# Mutating a minibinder against a Caulobacteraceae nuclease

The binder covers a patch of a Caulobacteraceae nuclease made of strands, neighboring loops and a little helix. Aromatic and aliphatic side chains lie here among exposed backbone groups that can form hydrogen bonds. The binder, a helical protein of 87 residues, meets this surface with its first two helices.

Target sequence: MVGALALMSFAGAAHAQSVCQGSAPSVGVEIHGPVLQVLDSERLCVALGATPDQWVEVRLAPEPLQKTSAYPANRGSLMAVAFAQNITCKIVGAEGGLPVATCKVDDQSVRALTRQPAAYTAGQAWR

Starting binder: NNREIQFELIRRLIERGNADRLEDFIERFIEILIRKRPGKKKELEELLREFKEEIRELRRNRNDPRKQRRSKRRLERLLERLKEVVA

Backbone model:
Amino acid sequence: MVGALALMSFAGAAHAQSVCQGSAPSVGVEIHGPVLQVLDSERLCVALGATPDQWVEVRLAPEPLQKTSAYPANRGSLMAVAFAQNITCKIVGAEGGLPVATCKVDDQSVRALTRQPAAYTAGQAWR
Amino acid sequence: NNREIQFELIRRLIERGNADRLEDFIERFIEILIRKRPGKKKELEELLREFKEEIRELRRNRNDPRKQRRSKRRLERLLERLKEVVA
Repeated sequence: MVGALALMSFAGAAHAQSVCQGSAPSVGVEIHGPVLQVLDSERLCVALGATPDQWVEVRLAPEPLQKTSAYPANRGSLMAVAFAQNITCKIVGAEGGLPVATCKVDDQSVRALTRQPAAYTAGQAWR
Repeated sequence: NNREIQFELIRRLIERGNADRLEDFIERFIEILIRKRPGKKKELEELLREFKEEIRELRRNRNDPRKQRRSKRRLERLLERLKEVVA
């Protein structure tokens, strides 16, 4: 059977098991909690409580003023900025079944932090 | 609370024996704690070394339920010490 091989875990790896099982919050809701998982450069699992049904996956909203940067915002830089830290996210929309959010760590924009040299440098430790 | 969810997440990762996710989370969490509590740096670095040692045992013994339980109990004790250090 070549089905698993032909799909080459590609979709599976891109959708590596999210630990989040929580329902998407409504637009306008603000959530906060530690980041338990960073799935890629844009997706976070935020733990609002101790059980998986309280863990909410969000996609980071695009930055409207992004320019070409020498410091790419990748999964590693998002790990460096947000992983294991308390994050605050405001739900501003929905895309593909996921809430879309603007997020802050220590009152600073996550998107802005991930494009800084320090995040790129520290993020290299996360592959 | 500020840290209670992080502690509970660590406890849950210990219970499940998820060594890789546990190691990643605890390493980053302790690094964050050192930044916020520089006076506790030495104690926190020692705890991190002890966590990593027991996580290595957890990986080595993944097919031995008795040794798994022993390592999980030791990790839970390390978690309680971590809570005391940062209390």

All structures and outcomes below are computed predictions, and none has been checked by experiment. Each mutant is made from, and compared with, the best design so far, called the parent. Mutations are always in the binder.

## 1. D24I

D24I replaces a helix 2 aspartate that lies against target F83 and W126. The binder with D24I is predicted to bind the target far less avidly than the parent, which stays.

I24 keeps only the F83 contact, and binder R12 loses target P52 and W55. Changes on both helices suggest that the branched side chain shifts how the whole binder sits.

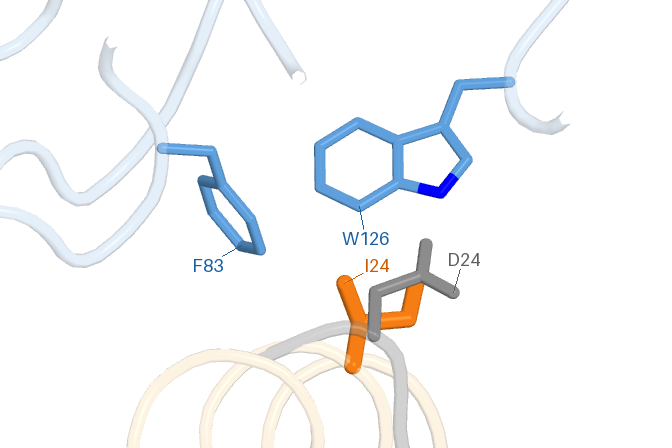
D24I beside target F83 and W126, with the old side chain in gray, the new one in orange and target residues in blue. Throughout, dashed lines are the polar contacts of just the one model drawn; a bond that most other predictions lack is treated as absent in the text.

## 2. Q6M

Q6M removes a helix 1 amide that rests on target P34 and hydrogen bonds to target N86 and the A84 backbone. Note on Q6M: it seems to hurt predicted binding badly, and it is dropped.

The mutant cannot be placed reliably on the target. Methionine is similar in length to glutamine but cannot donate a side-chain hydrogen bond, so lost polar anchoring is a plausible cause.

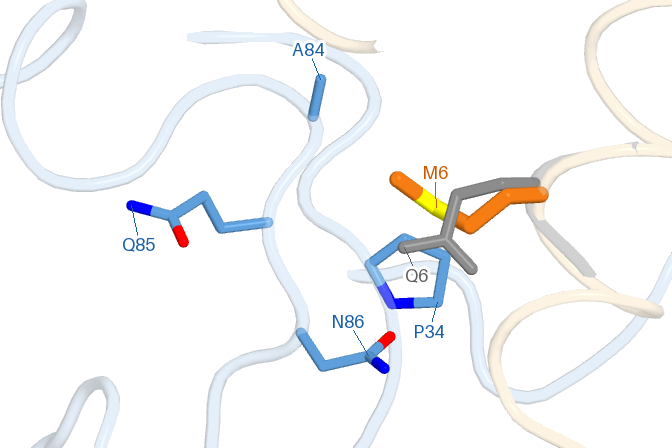
Q6M laid onto the parent's pose, with target P34, A84, Q85 and N86.

## 3. R21Y, F25M, R28Q and F29V

These mutations all fall on helix 2. Binder R21 grazes target V19, L36 and Q37, and binder F29 grazes A84. Binder F25 sits against target L36, F83 and A84, while binder R28 covers F83, A84 and W126 and hydrogen bonds to the A80 backbone. Should all four be made, recognition of the target is expected to deteriorate sharply. The parent stays.

No dependable arrangement of the complex emerges. Losing the F25 ring or the reach of R28 could be responsible, but the effects cannot be separated.

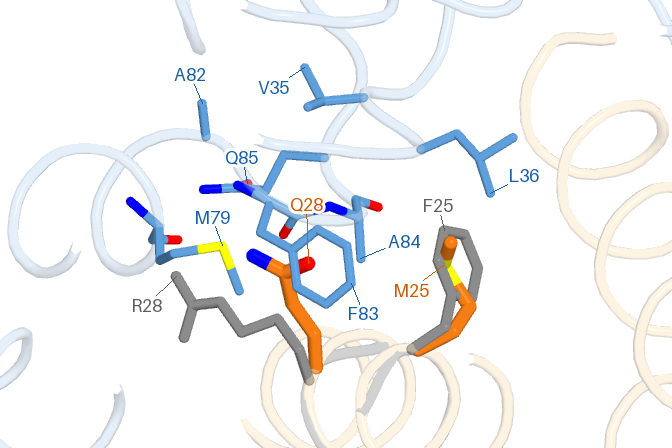
R28Q and F25M laid onto the parent's pose, near target L36, M79, F83 and A84.

## 4. R35F

R35F replaces a helix 2 arginine that makes no lasting contact with the target. Relative to the parent, R35F is predicted to strongly disfavor complex formation, and it is discarded.

The mutant's placement is uncertain, and the contacts offer no explanation.

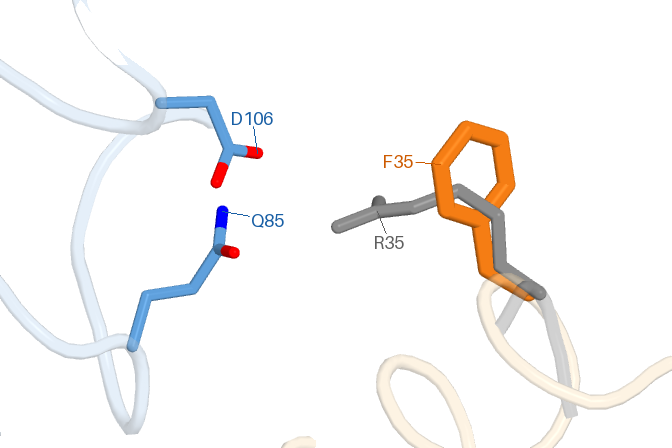
R35F laid onto the parent's pose, with target Q85 and D106.

## 5. R35H

R35H puts a smaller, polar ring at the same noncontacting position. The binder with R35H is expected to bind much less avidly than the parent, which stays.

H35 also remains clear of the target. Binder R28 gains a hydrogen bond to the target F83 backbone, and binder R12 loses target P52. Both replacements of R35 remove a positive charge, so a longer-range attraction to target D106 may matter, though no steady contact demonstrates it.

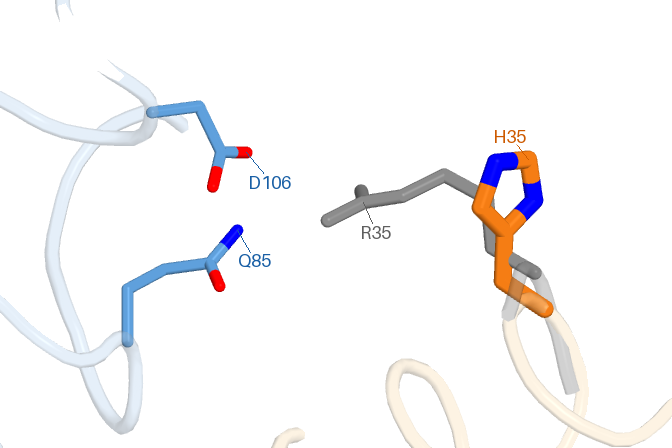
R35H with target Q85 and D106.

## 6. R12F

R12F replaces a helix 1 arginine lying against target P52 and W55. Note on R12F: it seems to help predicted binding, and this mutant becomes the parent.

F12 keeps both contacts and adds target T51. A phenyl ring probably suits the nonpolar faces of proline and tryptophan better than a flexible, charged chain. Elsewhere, binder R21 and R28 settle against target L36 and A80, respectively, while binder E8 and D24 lose target A50 and W126.

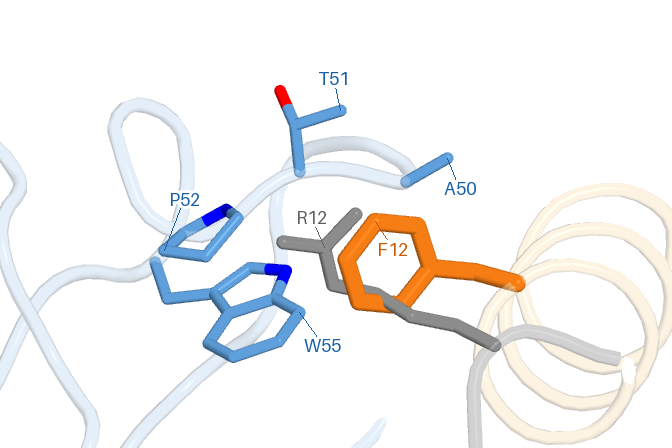
R12F with target A50, T51, P52 and W55.

## 7. N2S

N2S shortens a residue at the start of helix 1 whose backbone hydrogen bonds to target N86. Should N2S be made, recognition of the target is predicted to deteriorate, so the parent is kept.

S2 touches and hydrogen bonds to N86, while binder F12 loses target T51. With the local link preserved, the contacts do not clearly explain the decline.

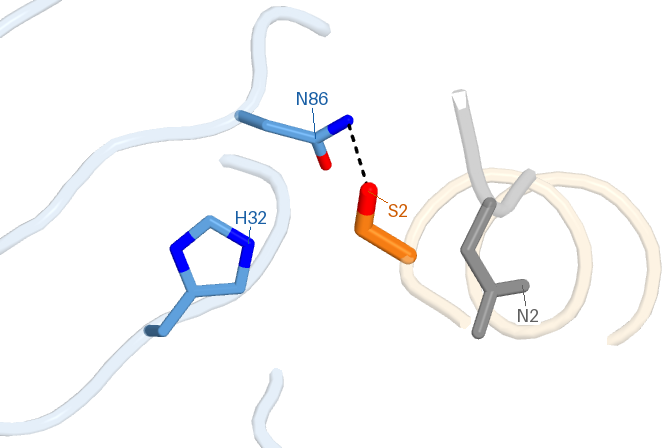
N2S with target H32 and N86, the old binder laid onto the new pose.

## 8. R69N

R69N changes a helix 4 arginine away from the interface. Relative to the parent, R69N seems to disfavor the modelled complex and is not kept.

N69 does not engage the target either. An effect on charge or helix stability is possible, but the contacts show no cause.

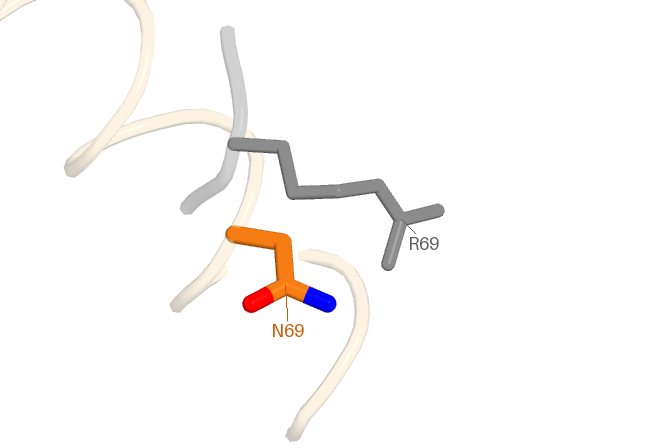
R69N, with no target residue close enough to be drawn.

## 9. F29L

F29L replaces a helix 2 ring that only brushes target A84. The binder with F29L is predicted to bind less avidly than the parent, which stays.

L29 brushes A84 too, and binder F12 loses target T51. The larger ring may help support the binder's helices, although that is only an inference.

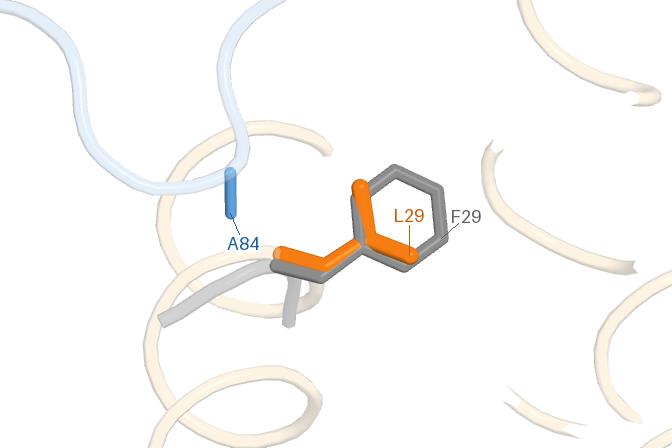
F29L beside target A84.

## 10. I5Q

I5Q puts an amide on helix 1, where isoleucine rests against target P34 and G49. Note on I5Q: it seems to help computed binding, and it is carried forward with R12F.

Q5 keeps P34 and hydrogen bonds to the backbone of target H32. Binder R21 gains target V19, while binder R28 loses its packing against target A80. Glutamine may help in this parent by reaching exposed backbone while still covering the proline.

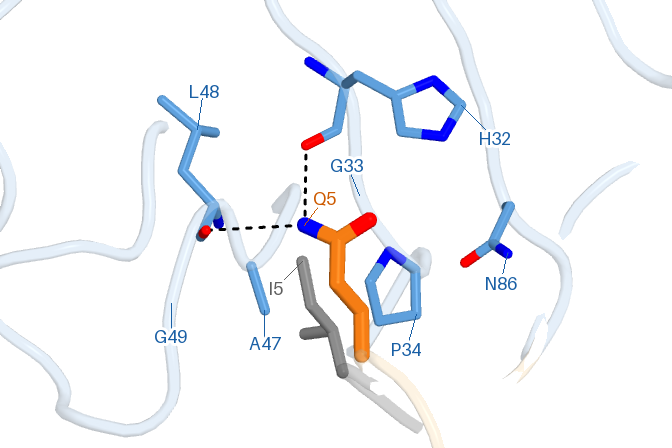
I5Q among target H32, P34, L48 and G49.

## 11. N2S, L9Y, R21L and E53R

On helix 1, the N2 backbone bonds to target N86, and binder L9 lies against target P34, L36, A47 and W55. Binder R21, on helix 2, meets target V19 and Q37, while E53, on helix 3, is off the interface. Should these mutations be made together, recognition of the target is expected to improve. All four enter the parent.

Y9 contacts target V19, L36 and W55 and hydrogen bonds to the L36 backbone. S2 touches target P34 and bonds to N86, L21 only skims its neighbors, and R53 stays clear. Binder Q5, E8 and D24 gain target G49, A50 and W126, respectively. The bonds from binder Q5 to target H32 and from binder Q6 to target N86 disappear, as does a contact between binder F12 and target A50.

The larger ring at position 9 is an appealing explanation, but this mutant does not isolate it. N2S, unfavorable alone earlier, may be either outweighed or better accommodated here.

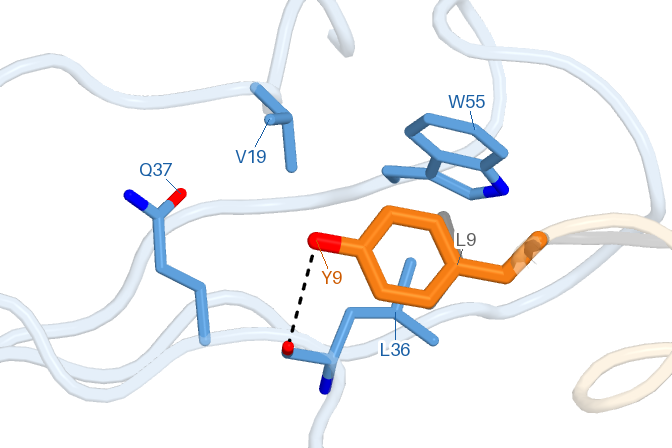
L9Y with target V19, L36, Q37 and W55, the old binder laid onto the new pose.

## 12. E8D

E8D shortens a helix 1 acid that touches target A50. Relative to the parent, E8D seems to leave predicted complex formation essentially unaffected, and the parent stays.

D8 still reaches A50, suggesting that this contact does not need the longer chain.

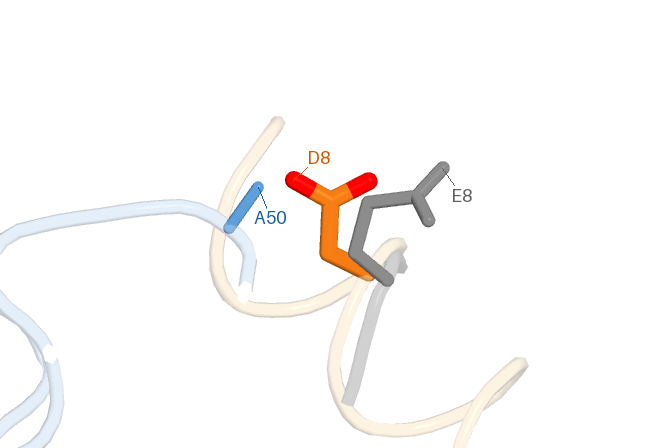
E8D beside target A50.

## 13. Q5I, G17A, R28K and S71V

Binder Q5 now touches target P34 and G49 and bonds to the L48 backbone. Binder R28 bonds to the target A80 backbone and covers F83, A84 and W126. Binder G17, in a loop, and S71, on helix 4, have no persistent target contacts. The binder with these mutations is expected to bind about as avidly as the parent, which is retained.

I5 and K28 keep the packing but lose the hydrogen bonds, A17 and V71 remain uninvolved, and binder L21 gains target Q37. Those bonds appear dispensable in this setting, unless the other changes compensate.

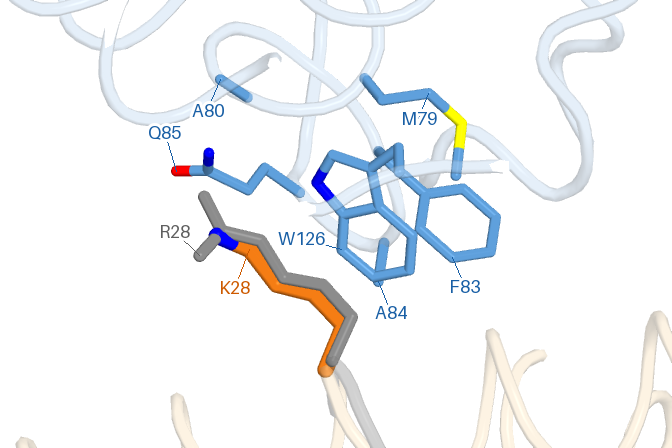
R28K with target A80, F83, A84 and W126.

## 14. E8Y

E8Y swaps the acid beside target A50 for an aromatic ring. Note on E8Y: it seems not to matter for predicted binding, so E8 stays.

Y8 touches A50 and finds no new partner. The position appears tolerant of both size and charge.

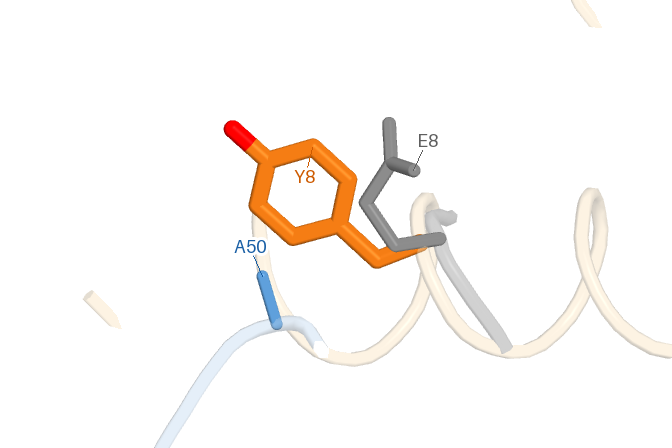
E8Y beside target A50.

## 15. Y9F

Y9F removes the hydroxyl from a residue that contacts target V19, L36 and W55 and bonds to the L36 backbone. Should Y9F be made, recognition of the target is predicted to continue much as before. The parent stays.

F9 keeps the ring contacts without the hydrogen bond, and binder L21 gains target Q37 and F83. The ring probably supplies most of what this position contributes.

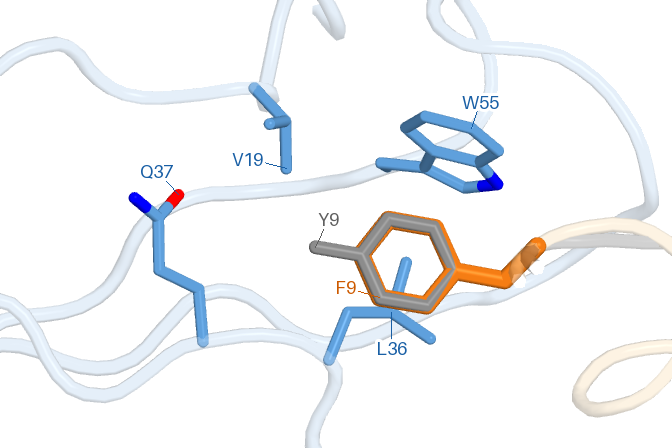
Y9F with target V19, L36, Q37 and W55.

## 16. S2A, L21E, R28K and R69N

Binder S2 touches target P34 and bonds to N86, and binder L21 skims target V19 and Q37. Binder R28 spans target A80, F83, A84 and W126, while binder R69 is remote. Relative to the parent, these mutations seem to leave modelled complex formation about the same, and none is kept.

A2 rests against target N86, and E21 grazes target Q37. K28 retains the A80 backbone bond and touches F83 and A84, but not W126. Binder Q5 gains target A47, and binder Y9 loses its bond to target L36. The contacts do not explain why R69N, unfavorable alone, is tolerated here.

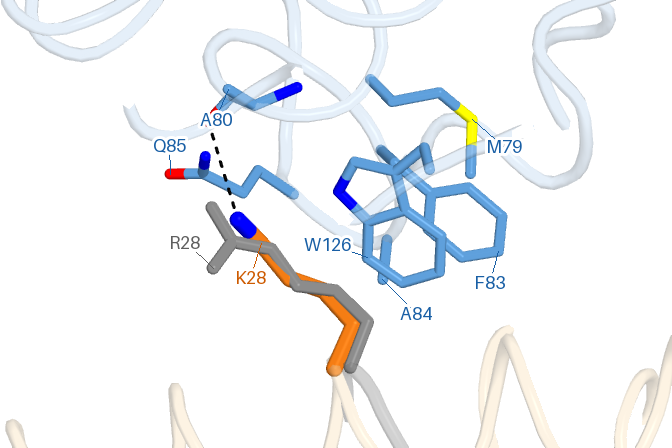
R28K with target M79, A80, F83, A84 and W126.

## The final design and what the target favors

The best design is the mutant from step 11, carrying N2S, I5Q, L9Y, R12F, R21L and E53R. It is predicted to bind far better than the start, and its interface is modelled with confidence.

Final binder: NSREQQFEYIRFLIERGNADLLEDFIERFIEILIRKRPGKKKELEELLREFKREIRELRRNRNDPRKQRRSKRRLERLLERLKEVVA

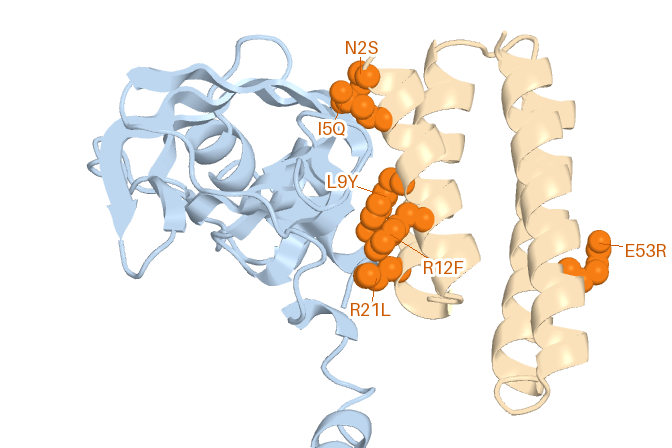
The final complex, with the target in pale blue, the binder in pale orange and side chains that differ from the start as orange spheres.

On helix 1, the predictions favor aromatic rings around target V19, L36, P52 and W55. F12 has direct support, while position 9 does equally well with tyrosine or phenylalanine. They also favor glutamine at position 6, bonded to the target A84 backbone. Glutamine at position 5, over target P34, helps as a single mutation, although isoleucine is tolerated in a later combination.

On helix 2, the predictions favor keeping D24, F25 and a long basic residue at position 28 against target F83, A84 and W126, though positions 25 and 28 are varied only in groups. Binder I32 adds an untested nonpolar contact with target A84 and Q85. Position 8 is permissive, and positions 2 and 21 accept changes in some combinations.

The predictions argue against D24I and Q6M, so added hydrophobicity needs the right location. They also disfavor F29L, R35F, R35H, and N2S or R69N alone: even residues with little or no target contact cannot be assumed free to change.